A histidine, the only one in its chain, sits on a helix at the binding site considered here, among methionines, leucines, serines and charged side chains. It belongs to an Hpt domain-containing protein from a Planctomycetales bacterium, and the sequence used may represent just one domain of that protein. The binder is a nanobody of 115 residues, numbered sequentially along its chain rather than by an antibody convention. All structures and effects on binding are computed, not measured, and may be mistaken.

Target sequence: MSPPATPIDLDNALNRLGSRVKLLRDMMDMFLEDNQPMLAEIEQAYRNRDAEAMSRTAHSLKSLVGVFDATECMAAALAVEQYGNECDFEAAENGIKVLKAKIALLVEVIETEREKFAVD

Starting nanobody: QVQLVESGGGLVQAGGSLRLSCAASGFSVSTDNMYWYRQAPGKEREWVAAIFAWSGRTEYADSVKGRFTISRDNAKNTVYLQMNSLKPEDTAVYYCYVLINGDYWGQGTQVTVSA

The predicted pose of the binder on its target:
Amino acid sequence: MSPPATPIDLDNALNRLGSRVKLLRDMMDMFLEDNQPMLAEIEQAYRNRDAEAMSRTAHSLKSLVGVFDATECMAAALAVEQYGNECDFEAAENGIKVLKAKIALLVEVIETEREKFAVD
Amino acid sequence: QVQLVESGGGLVQAGGSLRLSCAASGFSVSTDNMYWYRQAPGKEREWVAAIFAWSGRTEYADSVKGRFTISRDNAKNTVYLQMNSLKPEDTAVYYCYVLINGDYWGQGTQVTVSA
């Protein structure tokens, strides 16, 4: 079994959610539905030089992916949040590219893992 | 520095109510997922309730659903657990928890429900 493209910890995620498989799957569905709109909002905030909106949305995305212990996505989202707090749009450009790449990997991993919870 | 401080526990008769508070510092309760857990003597810590930041969605363990309500007051940076219709099996130490850059637990507050 190959290591996942980006690290997650679904056993720990289940423990945090009371071992409720349906709830974990609902969180996966929310992530799969919401990740692109949230990234688009971050990109629009960057284009508008709206540091507060960029930081706020990056923080929300961090909390969403944190459900899965997606540590690389969490770190990438935190970096974008911090660049927004500092109004560092030069660093934010690359930070957003990294975040998008990590989210794309997480989407693939969650799509694969979600199939394992399709027993409803 | 992230800190969570629970309060509001105590001794209450079955059928009674308590409201637990979790005062947070070092982060905003409006922007991070917040959880309540409990641990009864000799048992493993179990999840009780969650409030999710991005959606505001709340979720509950089956054993407390309909009796307990998690909520937050962003101005006071505090999360609450309103516990109604308490039963002796609700007796436990209650902890609030957040995952930010790591796991953060409060010290816990004792709830004892007498028959």

In the starting model, the nanobody's CDR1 meets the target's His59 and Ser63, while CDR2 covers a hydrophobic patch formed by the target's Leu17, Met27, Met30 and Leu64. The framework and CDR3 reach the target's Arg16. Each mutant carries one replacement in the nanobody and is compared with the running best, which is initially this starting design.

The first mutant, p.Trp54Tyr in CDR2, scores level with the running best. The tryptophan lies against the target's Met30 and Leu64, whereas the tyrosine rests on its Asp34 and Met38. The smaller ring seems to exchange one surface for another of similar value, and it is not adopted.

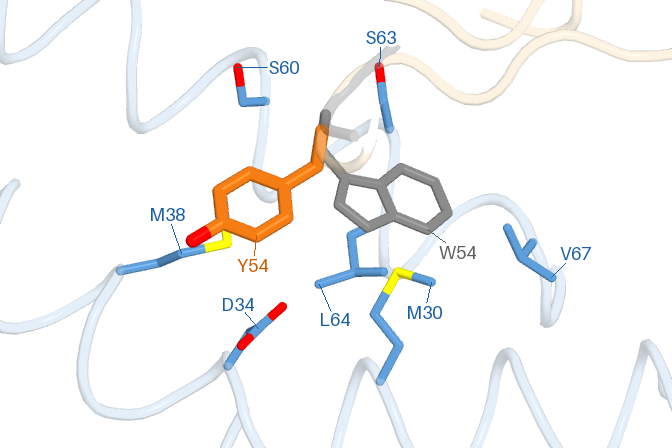
The p.Trp54Tyr replacement near the target's Met30, Asp34, Met38 and Leu64, with the old side chain in gray, the new one in orange and target residues in blue. In every panel, a dashed line is a polar contact in that particular model; some don't hold up in repeat predictions, and the text doesn't count them.

With p.Trp54Phe at the same position, predicted affinity is again essentially unchanged. Phenylalanine keeps the tryptophan's contacts with the target's Met30 and Leu64. In this pose, any of the aromatic rings tried appears to serve, and Trp54 stays.

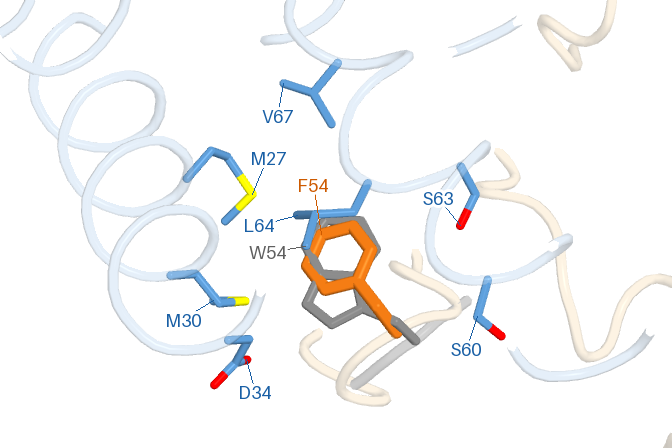
The p.Trp54Phe replacement with the target's Met30, Leu64 and neighbouring residues.

Nearby in CDR2, p.Arg57Lys is predicted neither to strengthen nor to weaken binding. The arginine forms a salt bridge with the target's Asp26 and runs alongside its Met27 and Met30. Lysine retains the positive charge, but the mutant's pose is too uncertain to tell whether the bridge survives. The running best is unchanged.

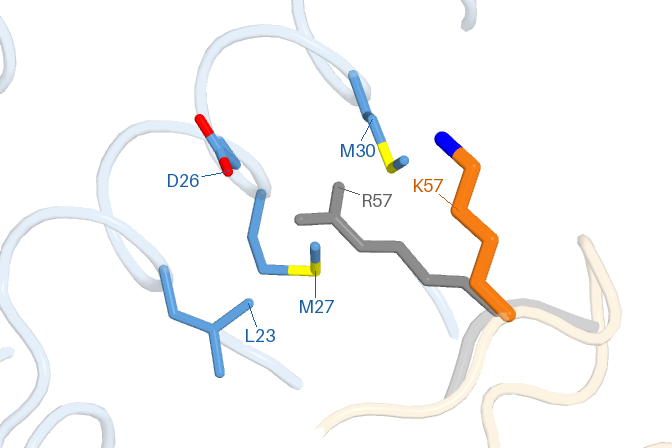
The p.Arg57Lys mutant laid onto the earlier pose, beside the target's Asp26, Met27 and Met30.

In CDR3, p.Ile100Trp leaves the modelled interaction about as strong as before. Isoleucine only grazes the target's Lys62 and Met74, while the larger indole settles against its His59 and Lys62. The contacts do not explain why this closer fit brings no benefit, and Ile100 is kept.

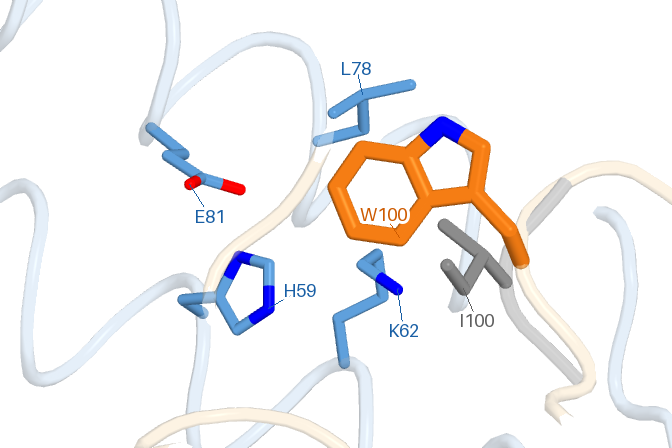
The p.Ile100Trp replacement with the target's His59, Lys62, Leu78 and Glu81.

The CDR1 replacement p.Asp32Gly is predicted to weaken binding. Aspartate lies against the target's His59 and forms a hydrogen bond with it. Glycine has no side chain to do either and may also loosen the loop. These are plausible causes, although the mutant cannot be placed reliably on the target. It is set aside.

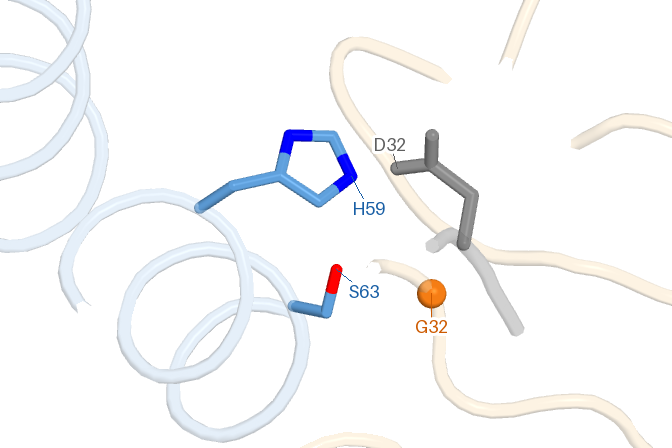
The p.Asp32Gly replacement beside the target's His59 and Ser63.

One residue earlier, p.Thr31Val scores about the same as the running best. Valine resembles threonine in shape but lacks the hydroxyl, and the hydrogen bond to the target's His59 disappears. It still touches that histidine, however, and adds contact with the target's Arg56 and a backbone hydrogen bond to its Ser60. Losses and gains may cancel, and Thr31 remains.

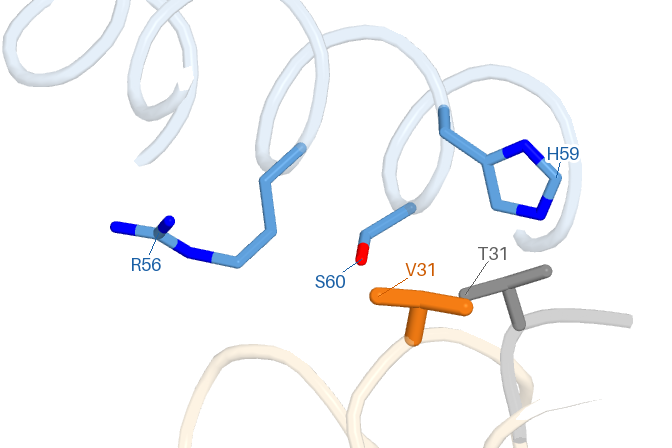
The p.Thr31Val replacement with the target's Arg56, His59 and Ser60.

For p.Phe52Leu, in CDR2, predicted affinity is lower. The phenyl ring rests on the target's Leu17 and Met27, within the hydrophobic patch. Leucine is also nonpolar, but it is smaller and lacks a flat face, so it probably covers this surface less well. The mutant's own contacts are unresolved, and it is not carried forward.

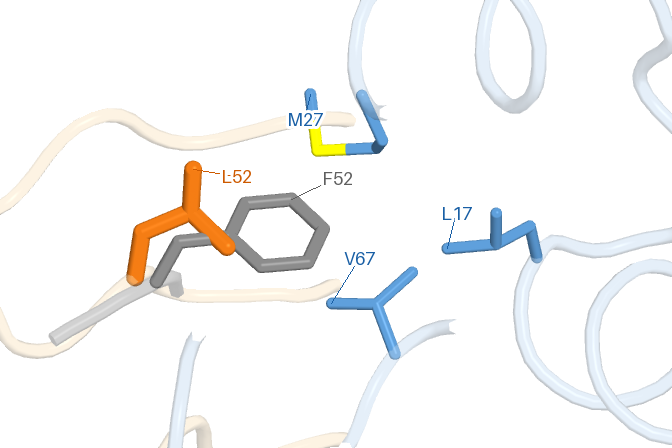
The p.Phe52Leu mutant laid onto the earlier pose, near the target's Leu17, Met27 and Val67.

At the end of CDR1, p.Tyr35Val makes no appreciable difference to predicted binding. Tyrosine leans on the target's Arg16, and the much shorter valine comes with no dependable pose. The ring appears dispensable at this stage, but removing it offers nothing, so it stays.

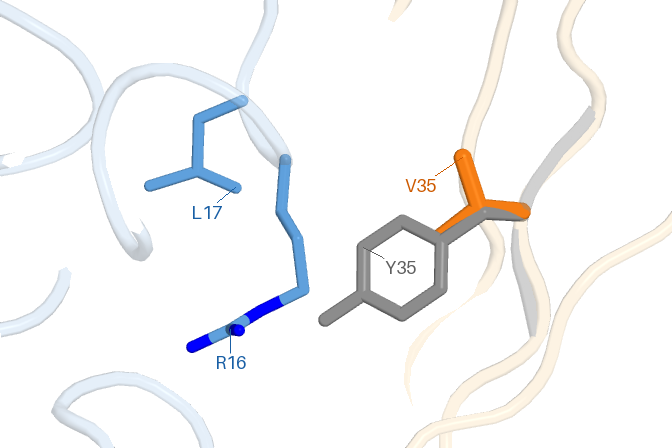
The p.Tyr35Val mutant laid onto the earlier pose, near the target's Arg16 and Leu17.

With p.Asn33Gln, also in CDR1, the modelled interaction gets much stronger. Asparagine forms a hydrogen bond to the backbone of the target's Ser63. Glutamine, longer by a methylene, keeps that bond and also reaches the serine's side chain. The whole pose shifts as well: the backbone of the nanobody's Thr31 bonds to the target's Ser60, its Tyr35 meets the target's Met27, and its Glu46 pairs with the target's Arg20. In exchange, the nanobody's Trp47 leaves the target's Gly18, and its Arg57 gives up the salt bridge to the target's Asp26. The gain therefore probably reflects a reseated interface as well as the longer reach of the amide. This mutant becomes the running best.

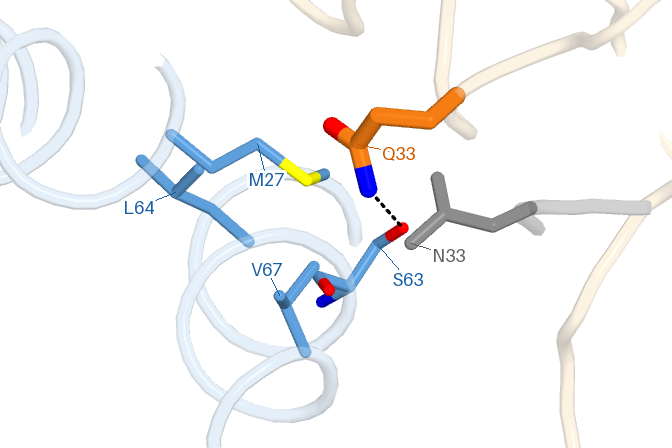
The p.Asn33Gln replacement with the target's Met27, Ser63, Leu64 and Val67.

On this new background, the CDR3 replacement p.Asp103Asn has a neutral predicted effect. Aspartate makes no persistent contact with the target, and asparagine merely brushes the target's Arg16. Charge seems to matter little at so peripheral a position, and the replacement is not kept.

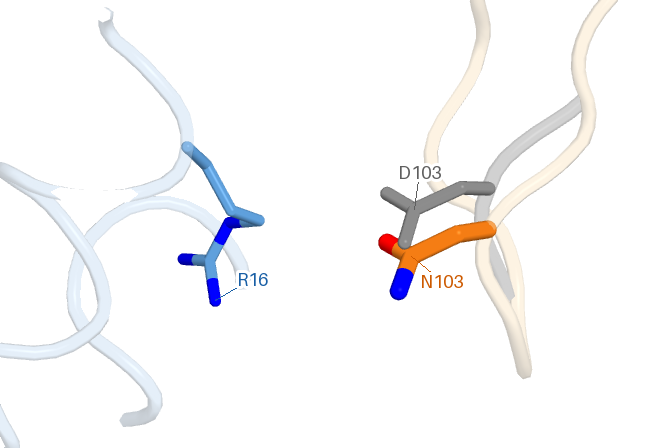
The p.Asp103Asn replacement near the target's Arg16.

In CDR2, p.Ala53Gly is predicted to strengthen binding. Alanine makes only glancing contact with the target's Ser60, and glycine makes none that lasts, but the neighbouring Trp54 of the nanobody now lies against that serine. Removing the methyl group may give the loop the room or flexibility to seat its tryptophan more closely. The gain comes even though the nanobody's Thr31 stops resting on the target's His59 and its Glu46 loses the salt bridge to the target's Arg20. Gly53 joins Gln33 in the running best.

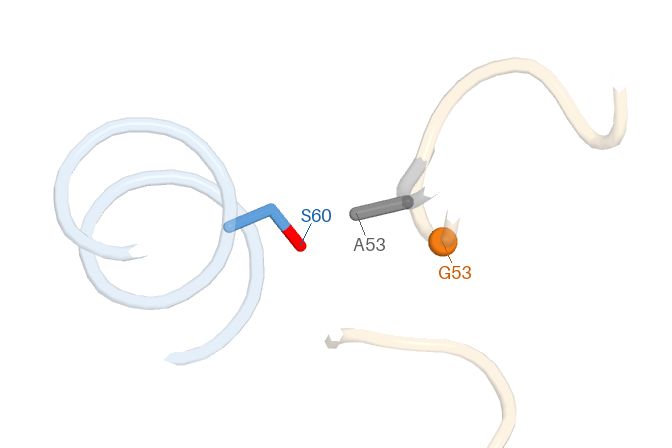
The p.Ala53Gly replacement beside the target's Ser60.

Back in CDR1, p.Asp32Phe scores far below the running best. By now the aspartate forms hydrogen bonds with the target's His59 and Ser63, which a bulky, nonpolar ring cannot reproduce. The mutant's position on the target is uncertain, but together with the glycine result it suggests a need for a compact polar side chain here. Asp32 is retained.

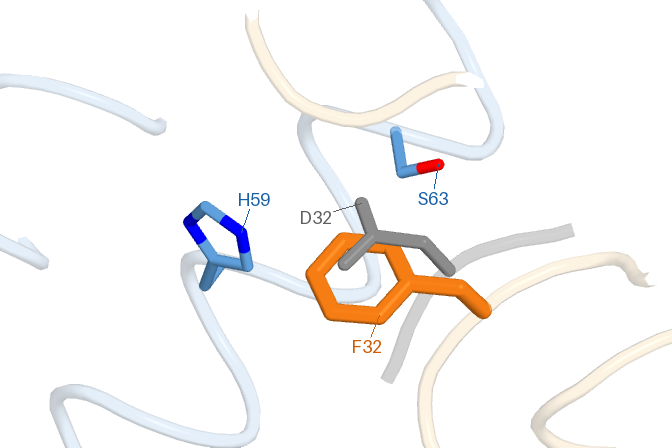
The p.Asp32Phe replacement beside the target's His59 and Ser63.

The CDR1 replacement p.Tyr35Arg is predicted to weaken binding greatly. In the current pose, tyrosine lies on the target's Met27, whereas arginine only skims that residue and the target's Arg16, Leu17 and Val67. The nanobody's Gln33 also loses its hydrogen bonding to the target's Ser63. Since valine was tolerated, albeit in the earlier pose, the likelier problem is a long, charged side chain on a largely hydrophobic surface near another arginine, rather than loss of the ring alone. The mutant is discarded.

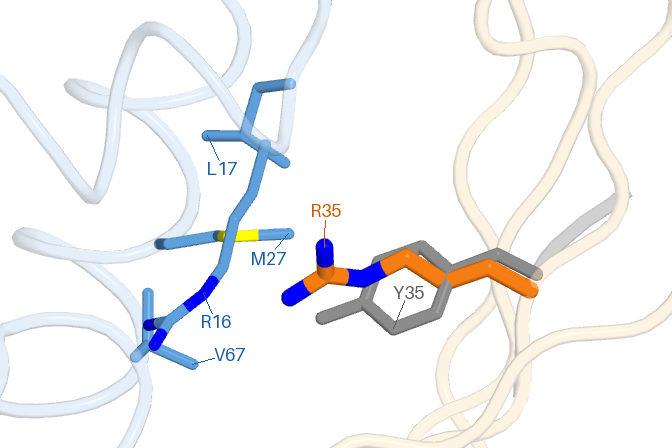
The p.Tyr35Arg replacement with the target's Arg16, Leu17, Met27 and Val67.

With p.Asn101Ile in CDR3, the modelled interaction gets weaker. Asparagine scarcely reaches the target's Lys62, and isoleucine has no consistent partner on the target. So small a change in contacts does not account for the result, though an effect on the loop's shape is possible. Asn101 stays.

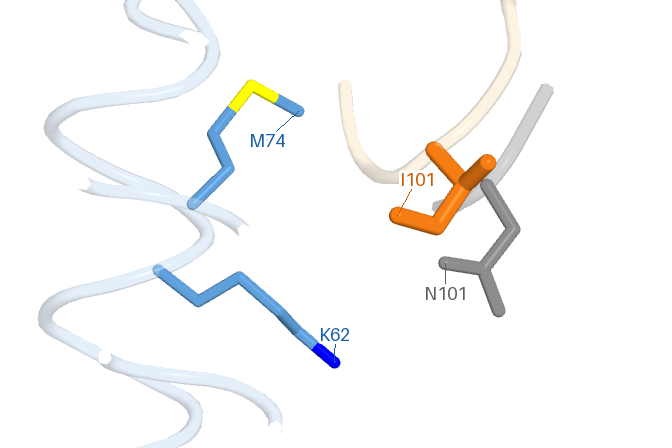
The p.Asn101Ile replacement near the target's Lys62 and Met74.

Predicted affinity is lower for p.Gln33Ile in CDR1. Isoleucine preserves the glutamine's contact with the target's Leu64 but cannot make its hydrogen bonds to the target's Ser63. The nanobody's Trp54 also moves onto that leucine, leaving the target's Asp34 and Pro37 and losing a hydrogen bond to its Glu41. Taken with the asparagine comparison, this implies that the position needs both polarity and reach, and Gln33 is kept.

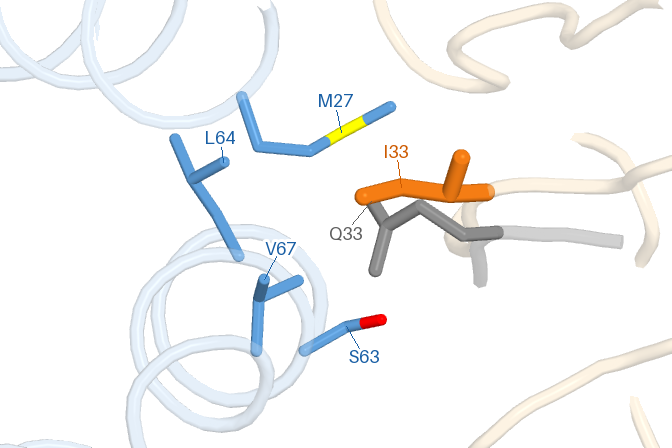
The p.Gln33Ile replacement with the target's Met27, Ser63, Leu64 and Val67.

The CDR2 mutant p.Glu59Thr scores above the running best. Glutamate holds its negative charge close to the target's Asp26. Threonine stays in contact with that aspartate but is neutral, and it forms hydrogen bonds with it and with the target's Lys22. The nanobody's Phe52 also gains contact with the target's Leu64. A likely repulsion has thus given way to polar pairing, and this mutant becomes the running best.

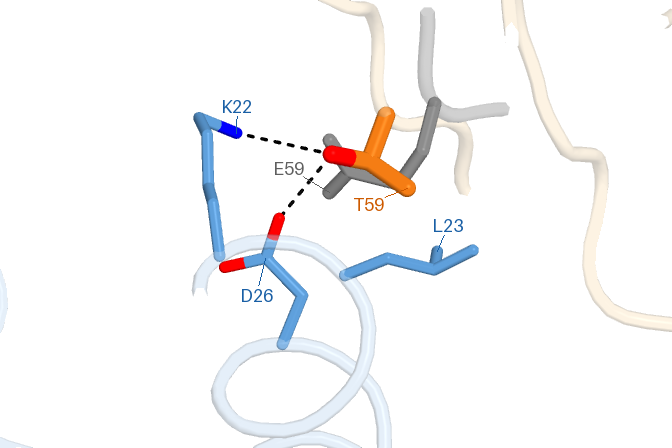
The p.Glu59Thr replacement with the target's Lys22, Leu23 and Asp26.

Repeated on this background, p.Arg57Lys leaves predicted affinity about where it was. The CDR2 arginine now lies along the target's Met30 and forms salt bridges with its Glu33 and Asp34. Lysine reproduces these contacts, so the basic side chains appear interchangeable, and Arg57 remains.

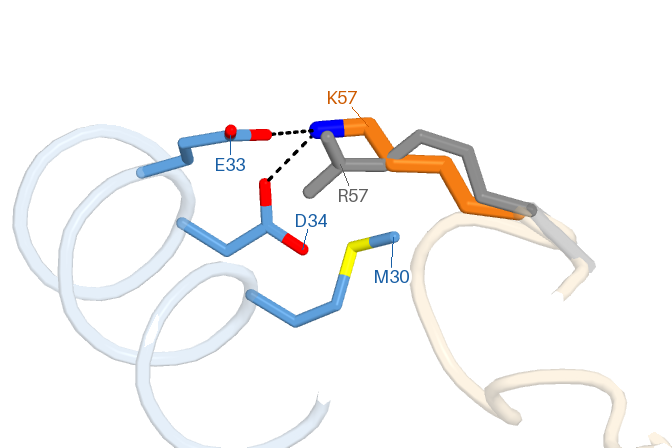
The p.Arg57Lys replacement with the target's Met30, Glu33 and Asp34.

At the same position, p.Arg57Thr scores on a par with the running best. Threonine maintains contact with the target's Met30 but forfeits the salt bridges to its Glu33 and Asp34. Those bridges seem to contribute little overall, perhaps because water competes for the charges. The replacement is not adopted.

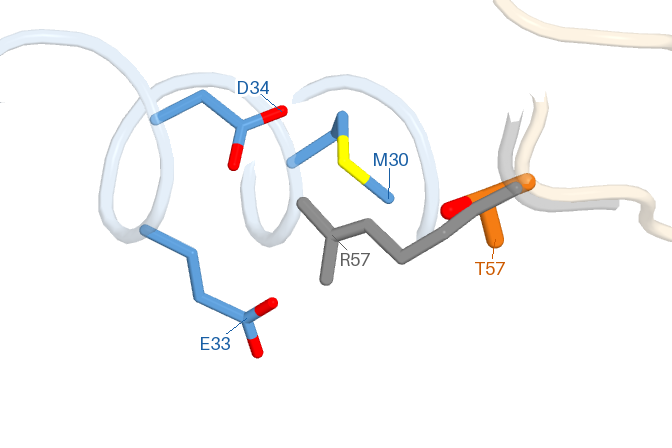
The p.Arg57Thr replacement with the target's Met30, Glu33 and Asp34.

The best design overall combines p.Asn33Gln, p.Ala53Gly and p.Glu59Thr. Its predicted affinity is much higher than that of the starting nanobody, and its interface is modelled with confidence.

Final nanobody: QVQLVESGGGLVQAGGSLRLSCAASGFSVSTDQMYWYRQAPGKEREWVAAIFGWSGRTTYADSVKGRFTISRDNAKNTVYLQMNSLKPEDTAVYYCYVLINGDYWGQGTQVTVSA

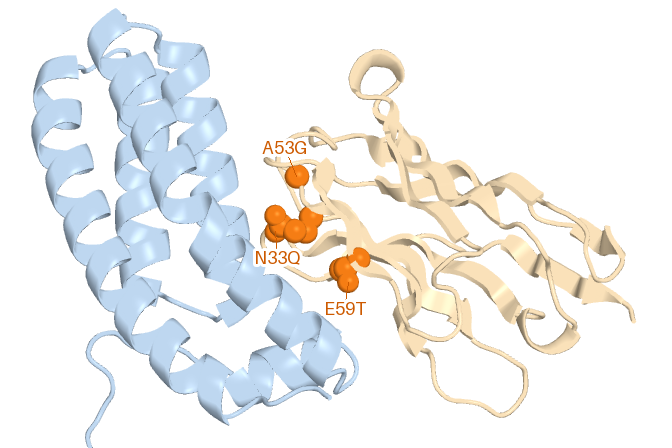
The whole final complex, with the target in pale blue, the nanobody in pale orange and the side chains that differ from the start as orange spheres.

The predictions favor a binder that joins precise polar contacts to broad hydrophobic cover. In the nanobody's CDR1, the preferred residues are an aspartate at position 32, bonding to the target's His59 and Ser63, and a glutamine at 33, long enough to reach that serine's hydroxyl. Beside them, the aromatic Phe52 of the nanobody covers the target's Met27, Met30 and Leu64, and its uncharged Tyr35 covers the target's Leu17, Leu23 and Met27. In CDR2, glycine is favored at 53, next to a tryptophan at 54 that extends from the target's Ser60 to its Glu41, although other aromatic rings served equally in the earlier pose. Position 59 of the nanobody suits a small, neutral hydroxyl side chain facing the target's Lys22 and Asp26, while position 57 need not be charged. The features to avoid in the binder, by the same predictions, are glycine or a bulky ring at 32, a shorter amide or a nonpolar side chain at 33, arginine at 35, leucine at 52, isoleucine at 101, and a negative charge beside the target's Asp26.